Scientist: The target is a DUF4390 domain-containing protein from a Gammaproteobacteria bacterium: MRYFVAFRYLLLSLSLVVSTGQAKTYISAVSTDKVQQTLQVNVKSHIELPEAVREAIHNGITLVFSYQFEIKKQRWYPTKSLATIRKNYHLSYSRMTEKYQIENPITFERETFNRLSSAVVAMQQLNDFPLILTSQLPKTPLTLAVRFRLTAENLPSYVRLERLFSDAWEADSKWSNWPIQLSEP

The starting nanobody is: QVKLEESGGGSVQTGGSLRLTCAASGRFFVPIYMGWFRQAPGKEREFVSGIYVVTGGTGYADSVKGRFTISRDNAKNTVDLQMNSLKPEDTAIYYCAADRNNDDIRKPDKYAYWGQGTQVTVSS

A model of the two together, with the target as the first chain:
Amino acid sequence: MRYFVAFRYLLLSLSLVVSTGQAKTYISAVSTDKVQQTLQVNVKSHIELPEAVREAIHNGITLVFSYQFEIKKQRWYPTKSLATIRKNYHLSYSRMTEKYQIENPITFERETFNRLSSAVVAMQQLNDFPLILTSQLPKTPLTLAVRFRLTAENLPSYVRLERLFSDAWEADSKWSNWPIQLSEP
Amino acid sequence: QVKLEESGGGSVQTGGSLRLTCAASGRFFVPIYMGWFRQAPGKEREFVSGIYVVTGGTGYADSVKGRFTISRDNAKNTVDLQMNSLKPEDTAIYYCAADRNNDDIRKPDKYAYWGQGTQVTVSS
């Protein structure tokens, strides 16, 4: 009798753990087009930043977020990437201006926001991003793997280890695979 | 094997110009980011300029902005640095760097591949 009651509580605990393990950041849509000789990508995502990440930004830590792209041959089995491309965002908070800002780490151009949520929304839509010259690609069917992630840049070592055992810093999407379309009506 | 090879270094008087070229080669290498760094004696290596090879998007250190121009030639897989209005403080060994990762173009530790360097000397 007592072991049966303990077994039922154990099963309830396991069910709760399983129910809370879902990813909250995800890629919702990806399209590609050829513009002149460049393969471009459009990405829509939903990004949820956990409280630890939001607090780190507000406390003056510059965090690096990334769309990561891998171009692969379309196969039923995993293949090596033909090319790896990233679009990075440097997200910070300025106490002087009391604004959040996203810096492009290539051009150093910055966009500012009154609220963190507005900066997050700005990262959820990537339009006309150039991936690669089409002349650098084989003429076989291709797949684009896409994910969004919080990179390890500027994170303390103990946070990097904590991410292995906790979702307190989880802002990453899973990889998703999308066909590459080289024609545009 | 990826190889980066700088050329075009040399000596010039203040106010002169030099053009550096970096050629990237490798059987399977497709550079995404290329940059120029420099190191003067007794100083740490510093960012000069970088380019996103696909679109030609560029970034410059404040000390060279308006004087230096980075450009690309995708057919030759080369990147050039046109250095105008040279000053004695531009004297350094100039290094080409390349990577397929784009975390921060300014940081030398973000580049996997480096050239041997070319000397630029600007005399008074």

Colleague: Every structure and binding outcome here comes from computation, not experiment.

Scientist: Numbering each chain sequentially, the first trial makes Asn102→Asp and Asp104→Ser in the binder's CDR3. Asn102 grazes target Asn88, and Asp104 rests against target His90. What happens?

Colleague: A predicted loss, with no reliable pose. Losing the His90 contact may matter, but either substitution could be responsible.

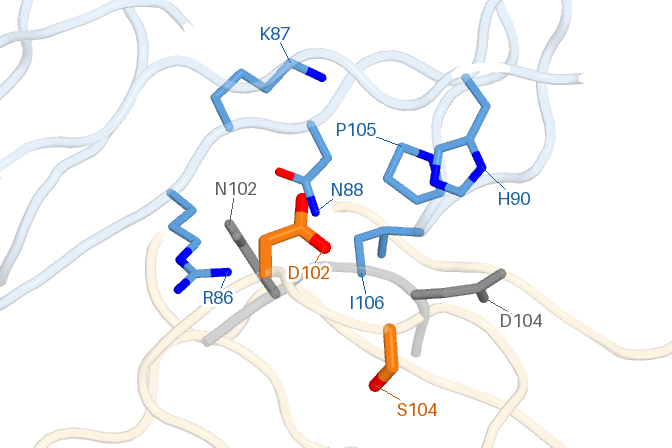
Asn102→Asp and Asp104→Ser near target Asn88 and His90, with old side chains gray, new ones orange and target residues blue. In every panel, a dashed line is a polar contact in that particular model; a bond that most other predictions lack is treated as absent in the text.

Scientist: What about Arg100→Asn and Asn101→Ile in CDR3? Arg100 skims target Leu82, Ala83 and Thr84, while Asn101 just reaches target Arg86.

Colleague: This ranks better and becomes the working design. Asn100 only brushes Thr84, but Ile101 packs against Thr84 and Arg86. Its branched hydrocarbon may suit their nonpolar portions, though removing a positive charge near Arg86 could also help.

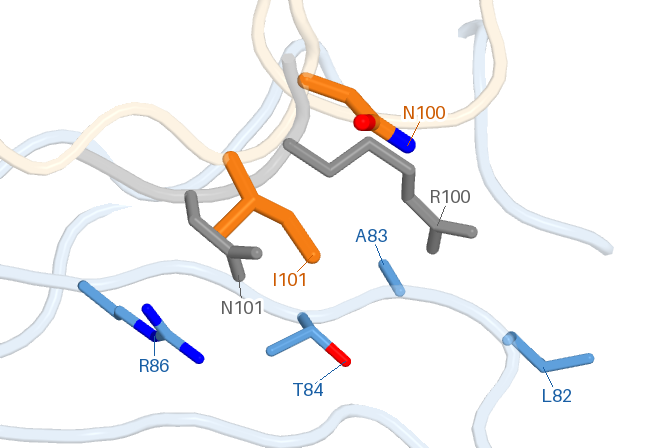
Arg100→Asn and Asn101→Ile beside target Thr84 and Arg86.

Scientist: In CDR2, Tyr52 hydrogen-bonds to the backbone of target Pro130 and Leu131, and Thr55 leans on Pro130. How do Tyr52→Leu and Thr55→Tyr fare?

Colleague: They rank far worse, and the placement is uncertain. Leucine cannot make those bonds and tyrosine may crowd Pro130, but neither effect is isolated.

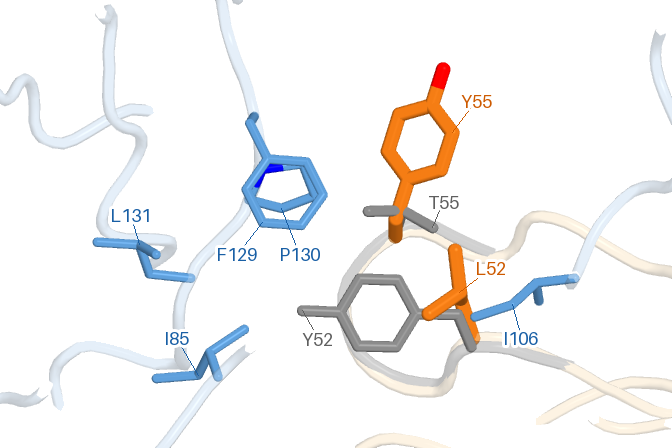
Tyr52→Leu and Thr55→Tyr near target Pro130 and Leu131.

Scientist: And Thr55→Ile, at that same proline, with Arg106→Asp? CDR3's Arg106 forms a salt bridge with target Glu103 and lies against target Phe108.

Colleague: The pair is expected to reduce affinity sharply. No dependable pose emerges, but aspartate could turn attraction to Glu103 into repulsion.

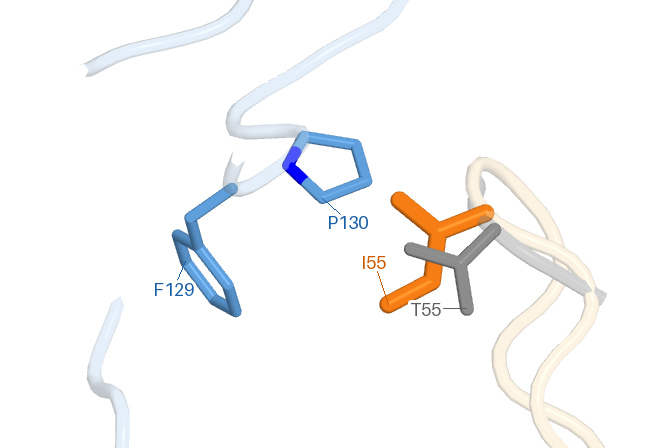
Thr55→Ile, laid onto the earlier design's pose, near target Phe129 and Pro130.

Scientist: Suppose Phe28→Asn accompanies Ile101→Ser? CDR1's Phe28 grazes target Gln136, and Ile101 sits against target Thr84 and Arg86.

Colleague: That is computed to be unfavorable, leaving the pose unresolved. Both substitutions remove hydrophobic surface, which may cost packing.

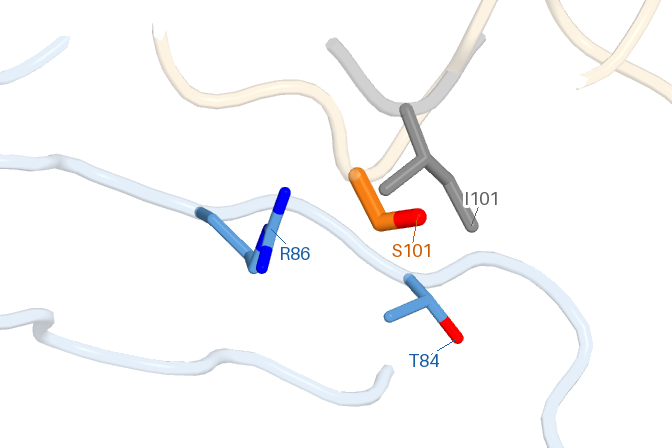
Ile101→Ser beside target Thr84 and Arg86.

Scientist: CDR1's Phe29 also brushes target Gln136. What does Phe29→Ser do?

Colleague: It is predicted to be harmless, ranking about the same, so the working design stays. Serine makes no lasting target contact, suggesting the ring contributes little.

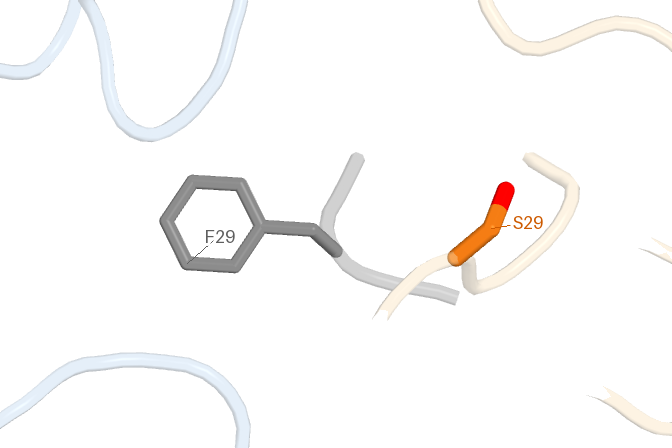
Phe29→Ser, with the old binder laid onto the new pose and no target residue close enough to draw.

Scientist: How about Asp103→Gly with Asp104→Ser? CDR3's Asp103 salt-bridges target Arg86 and hydrogen-bonds to target Asn88, though near the target's like-charged Glu153. Asp104 meets target His90.

Colleague: A large predicted loss, without a trustworthy pose. Giving up the aspartates' contacts probably outweighs any relief from repulsion.

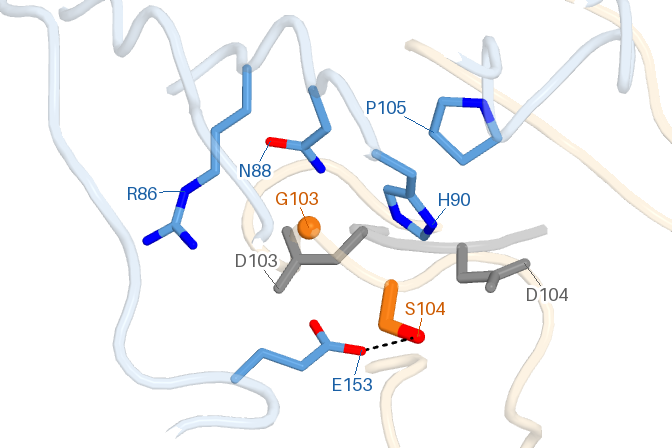
Asp103→Gly and Asp104→Ser near target Arg86, Asn88 and His90.

Scientist: Then Thr55→Ile with Asp103→Glu, changing the residues at target Pro130 and at target Arg86 and Asn88?

Colleague: It ranks worse, and its contacts are uncertain. Glutamate keeps the charge but may be too long, or isoleucine may fit poorly.

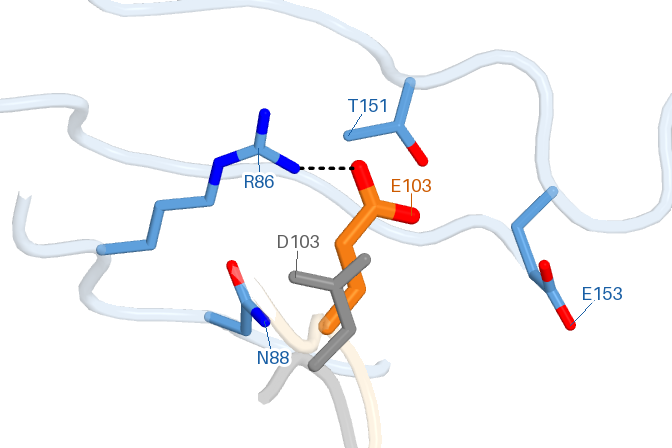
Asp103→Glu near target Arg86, Asn88 and Glu153.

Scientist: What if Arg106→Tyr alone replaces the partner of target Glu103 and Phe108?

Colleague: That is predicted to be very harmful, and no clear pose results. Tyrosine could plausibly pack against Phe108 but cannot form the salt bridge, so the charge probably matters.

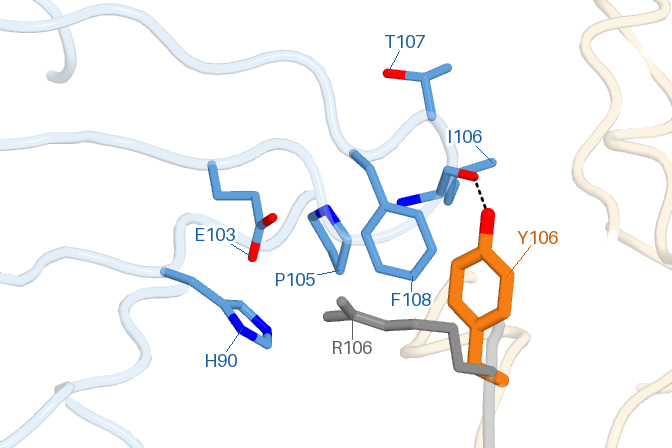
Arg106→Tyr beside target Glu103 and Phe108.

Scientist: Take Val54→Ala with Asp103→Gly. CDR2's Val54 nestles against target Pro130 and Ile132, while Asp103 engages target Arg86 and Asn88.

Colleague: The design ranks far worse and cannot be placed reliably. It may lose both hydrophobic packing and polar bonds, in unknown shares.

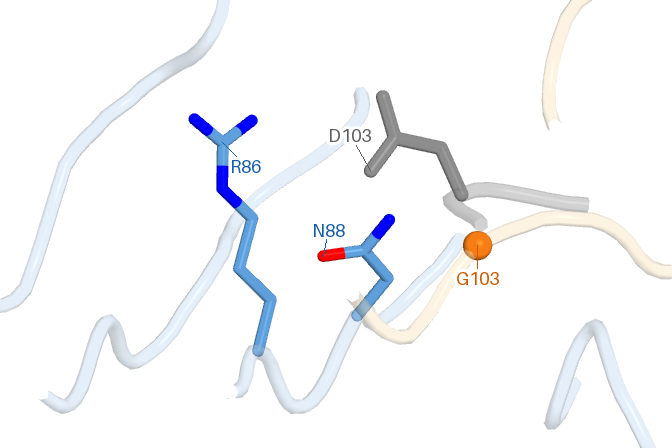
Asp103→Gly beside target Arg86 and Asn88.

Scientist: And Pro31→Leu with Asp104→Phe? CDR1's Pro31 contacts target Ile85 and Ile132, and Asp104 touches target His90.

Colleague: Together they are expected to reduce affinity. With the pose in doubt, crowding or altered loop shape is only a guess.

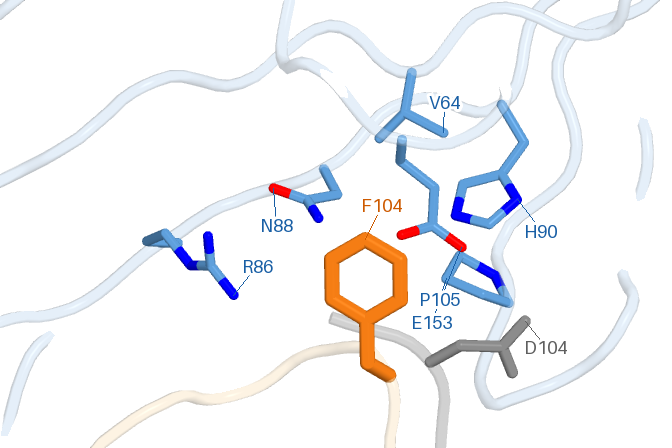
Asp104→Phe near target His90 and Pro105.

Scientist: What comes of Phe29→Ala and Asp104→Ala, trimming the side chains at target Gln136 and His90?

Colleague: A predicted loss, with no settled pose. Since binder position 29 tolerates serine, suspicion falls on Asp104→Ala.

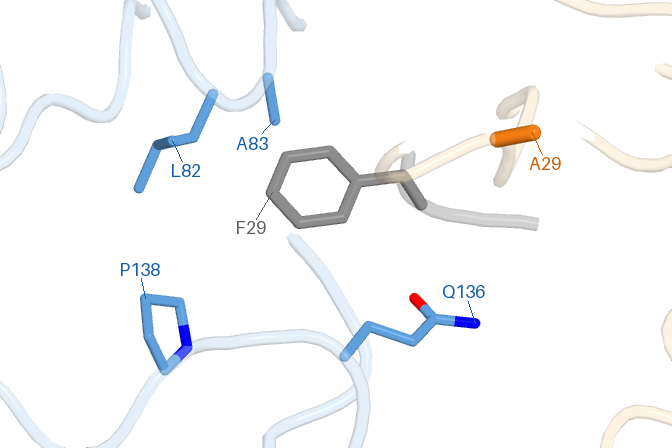
Phe29→Ala near target Leu82 and Gln136.

Scientist: How does Phe29→Leu do alongside Arg106→Tyr? The old residues graze target Gln136 and engage target Glu103 and Phe108, respectively.

Colleague: It is computed to be strongly unfavorable, again without a credible pose. Arg106→Tyr does similar damage alone, so it likely accounts for this.

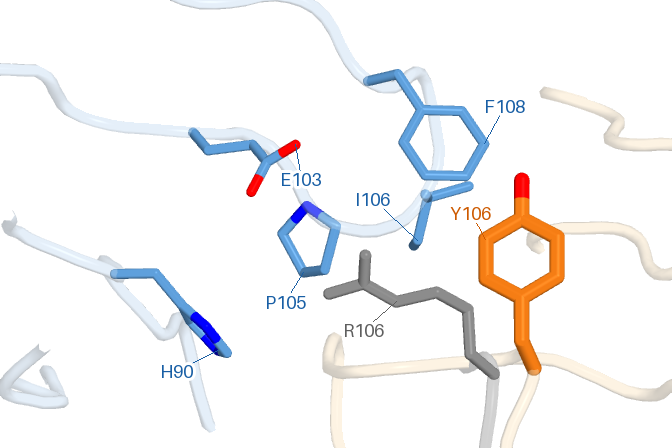
Arg106→Tyr near target Glu103, Pro105 and Phe108.

Scientist: And Asp104→Gly by itself, at the contact with target His90?

Colleague: A large predicted loss, leaving the placement unclear. Aspartate may support both that contact and the loop's shape, while glycine adds flexibility. That fits the losses in the paired trials replacing Asp104.

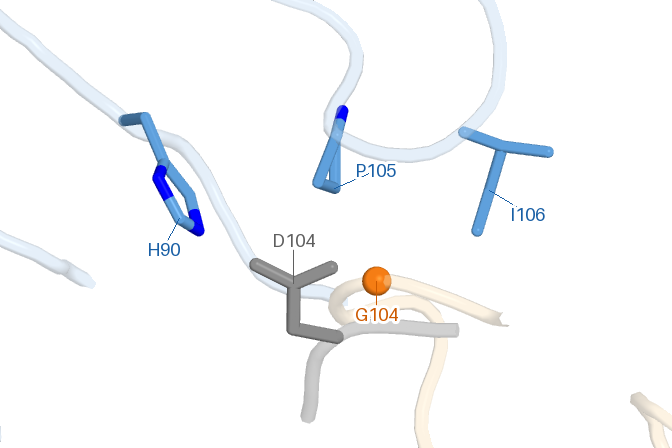
Asp104→Gly near target His90, Pro105 and Ile106.

Scientist: Consider Tyr52→Val with Gly59→Phe in CDR2. Tyr52 bonds to the backbone of target Pro130 and Leu131, and Gly59 skims target Ile106, Thr107 and Phe108.

Colleague: A large predicted gain makes this the working design. Val52 has no steady contact, Phe59 packs against target Ile106, and the pose shifts. Binder Phe28 and Val30 now meet target Leu82 and Ile132, respectively, and binder Asn100 hydrogen-bonds to target Thr84's backbone. Binder Tyr33, Phe47 and Ile101 lose their respective packing against target Ile106, Phe108 and Thr84.

The new ring may cover hydrophobic surface while the smaller valine lets the binder resettle. Neither earns sole credit, but Tyr52's bonds are evidently dispensable in this combination.

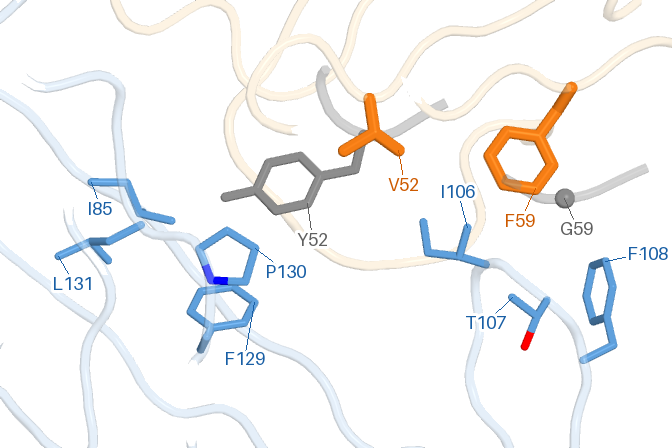
Tyr52→Val and Gly59→Phe near target Ile106, Phe108, Pro130 and Leu131.

Scientist: What about Asn100→Tyr and Asn102→Leu? Besides bonding to target Thr84, Asn100 contacts target Ile85 and pairs backbones with target Arg86. Asn102 pairs backbones with target Arg86 and Asn88, and lies against target Lys87 and Phe129.

Colleague: They rank far worse. Tyr100 merely brushes Thr84, and Leu102 hardly reaches Arg86 and Asn88. Binder Phe59 and Ile101 gain packing, while Phe28, Val30 and Asp103 lose some. The compact, polar asparagines probably let CDR3 lie close enough to bond along the target's strand.

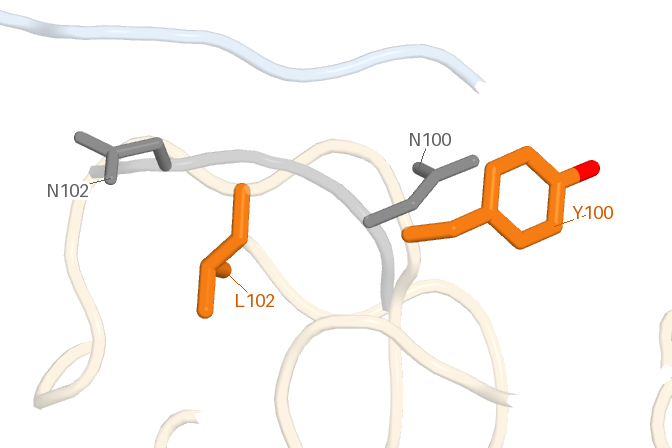
Asn100→Tyr and Asn102→Leu, with the old binder laid onto the new pose and no target residue close enough to draw.

Scientist: CDR1's Ile32 sits against target Ile85 and Ile132. How does Ile32→Leu fare?

Colleague: It is predicted to be helpful and is carried forward. Leucine keeps both contacts, and binder Asp99 gains a salt bridge with target Arg86. Different branching may let the loops adjust, though the local contacts alone don't explain the gain.

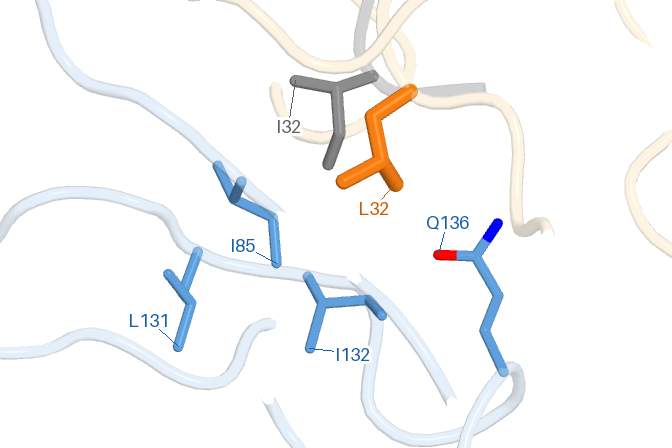
Ile32→Leu beside target Ile85 and Ile132.

Scientist: Which design is best overall?

Colleague: The one carrying Ile32→Leu, Tyr52→Val, Gly59→Phe, Arg100→Asn and Asn101→Ile. It ranks far better than the start, with a confidently predicted interface: QVKLEESGGGSVQTGGSLRLTCAASGRFFVPLYMGWFRQAPGKEREFVSGIVVVTGGTFYADSVKGRFTISRDNAKNTVDLQMNSLKPEDTAIYYCAADNINDDIRKPDKYAYWGQGTQVTVSS

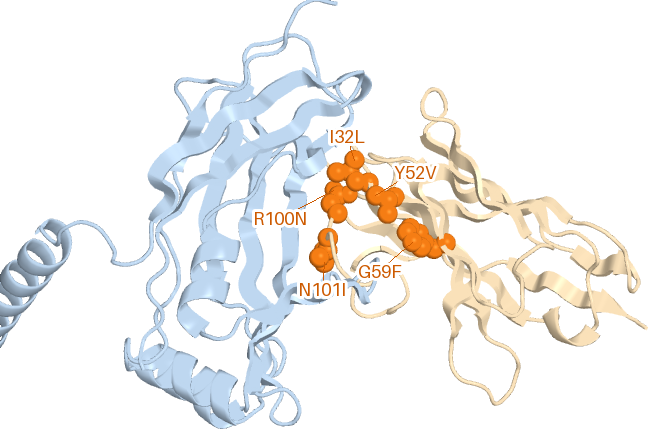
The final complex, with the target pale blue, the binder pale orange and side chains that differ from the start as orange spheres.

Scientist: So what does this target want from a binder?

Colleague: The predictions favor a CDR3 running along target Thr84 to Asn88, with asparagines at binder positions 100 and 102 flanking Ile101. Around it, binder Asp99 pairs with target Arg86, Asp103 bonds to target Asn88 and His90, and Lys110 pairs with target Glu153. Binder Arg106 ends up against target Phe108 and bonded to target Ile106's backbone.

They also favor hydrophobic cover: binder Leu32 on target Ile85 and Ile132, Val54 on target Pro130 and Ile132, and Phe59 on target Ile106.

They disfavor placing bulkier, less polar residues at binder positions 100 and 102 together. They also disfavor replacing Arg106, Asp104 or probably Asp103, although that evidence predates the pose shift and Asp103 never changes alone.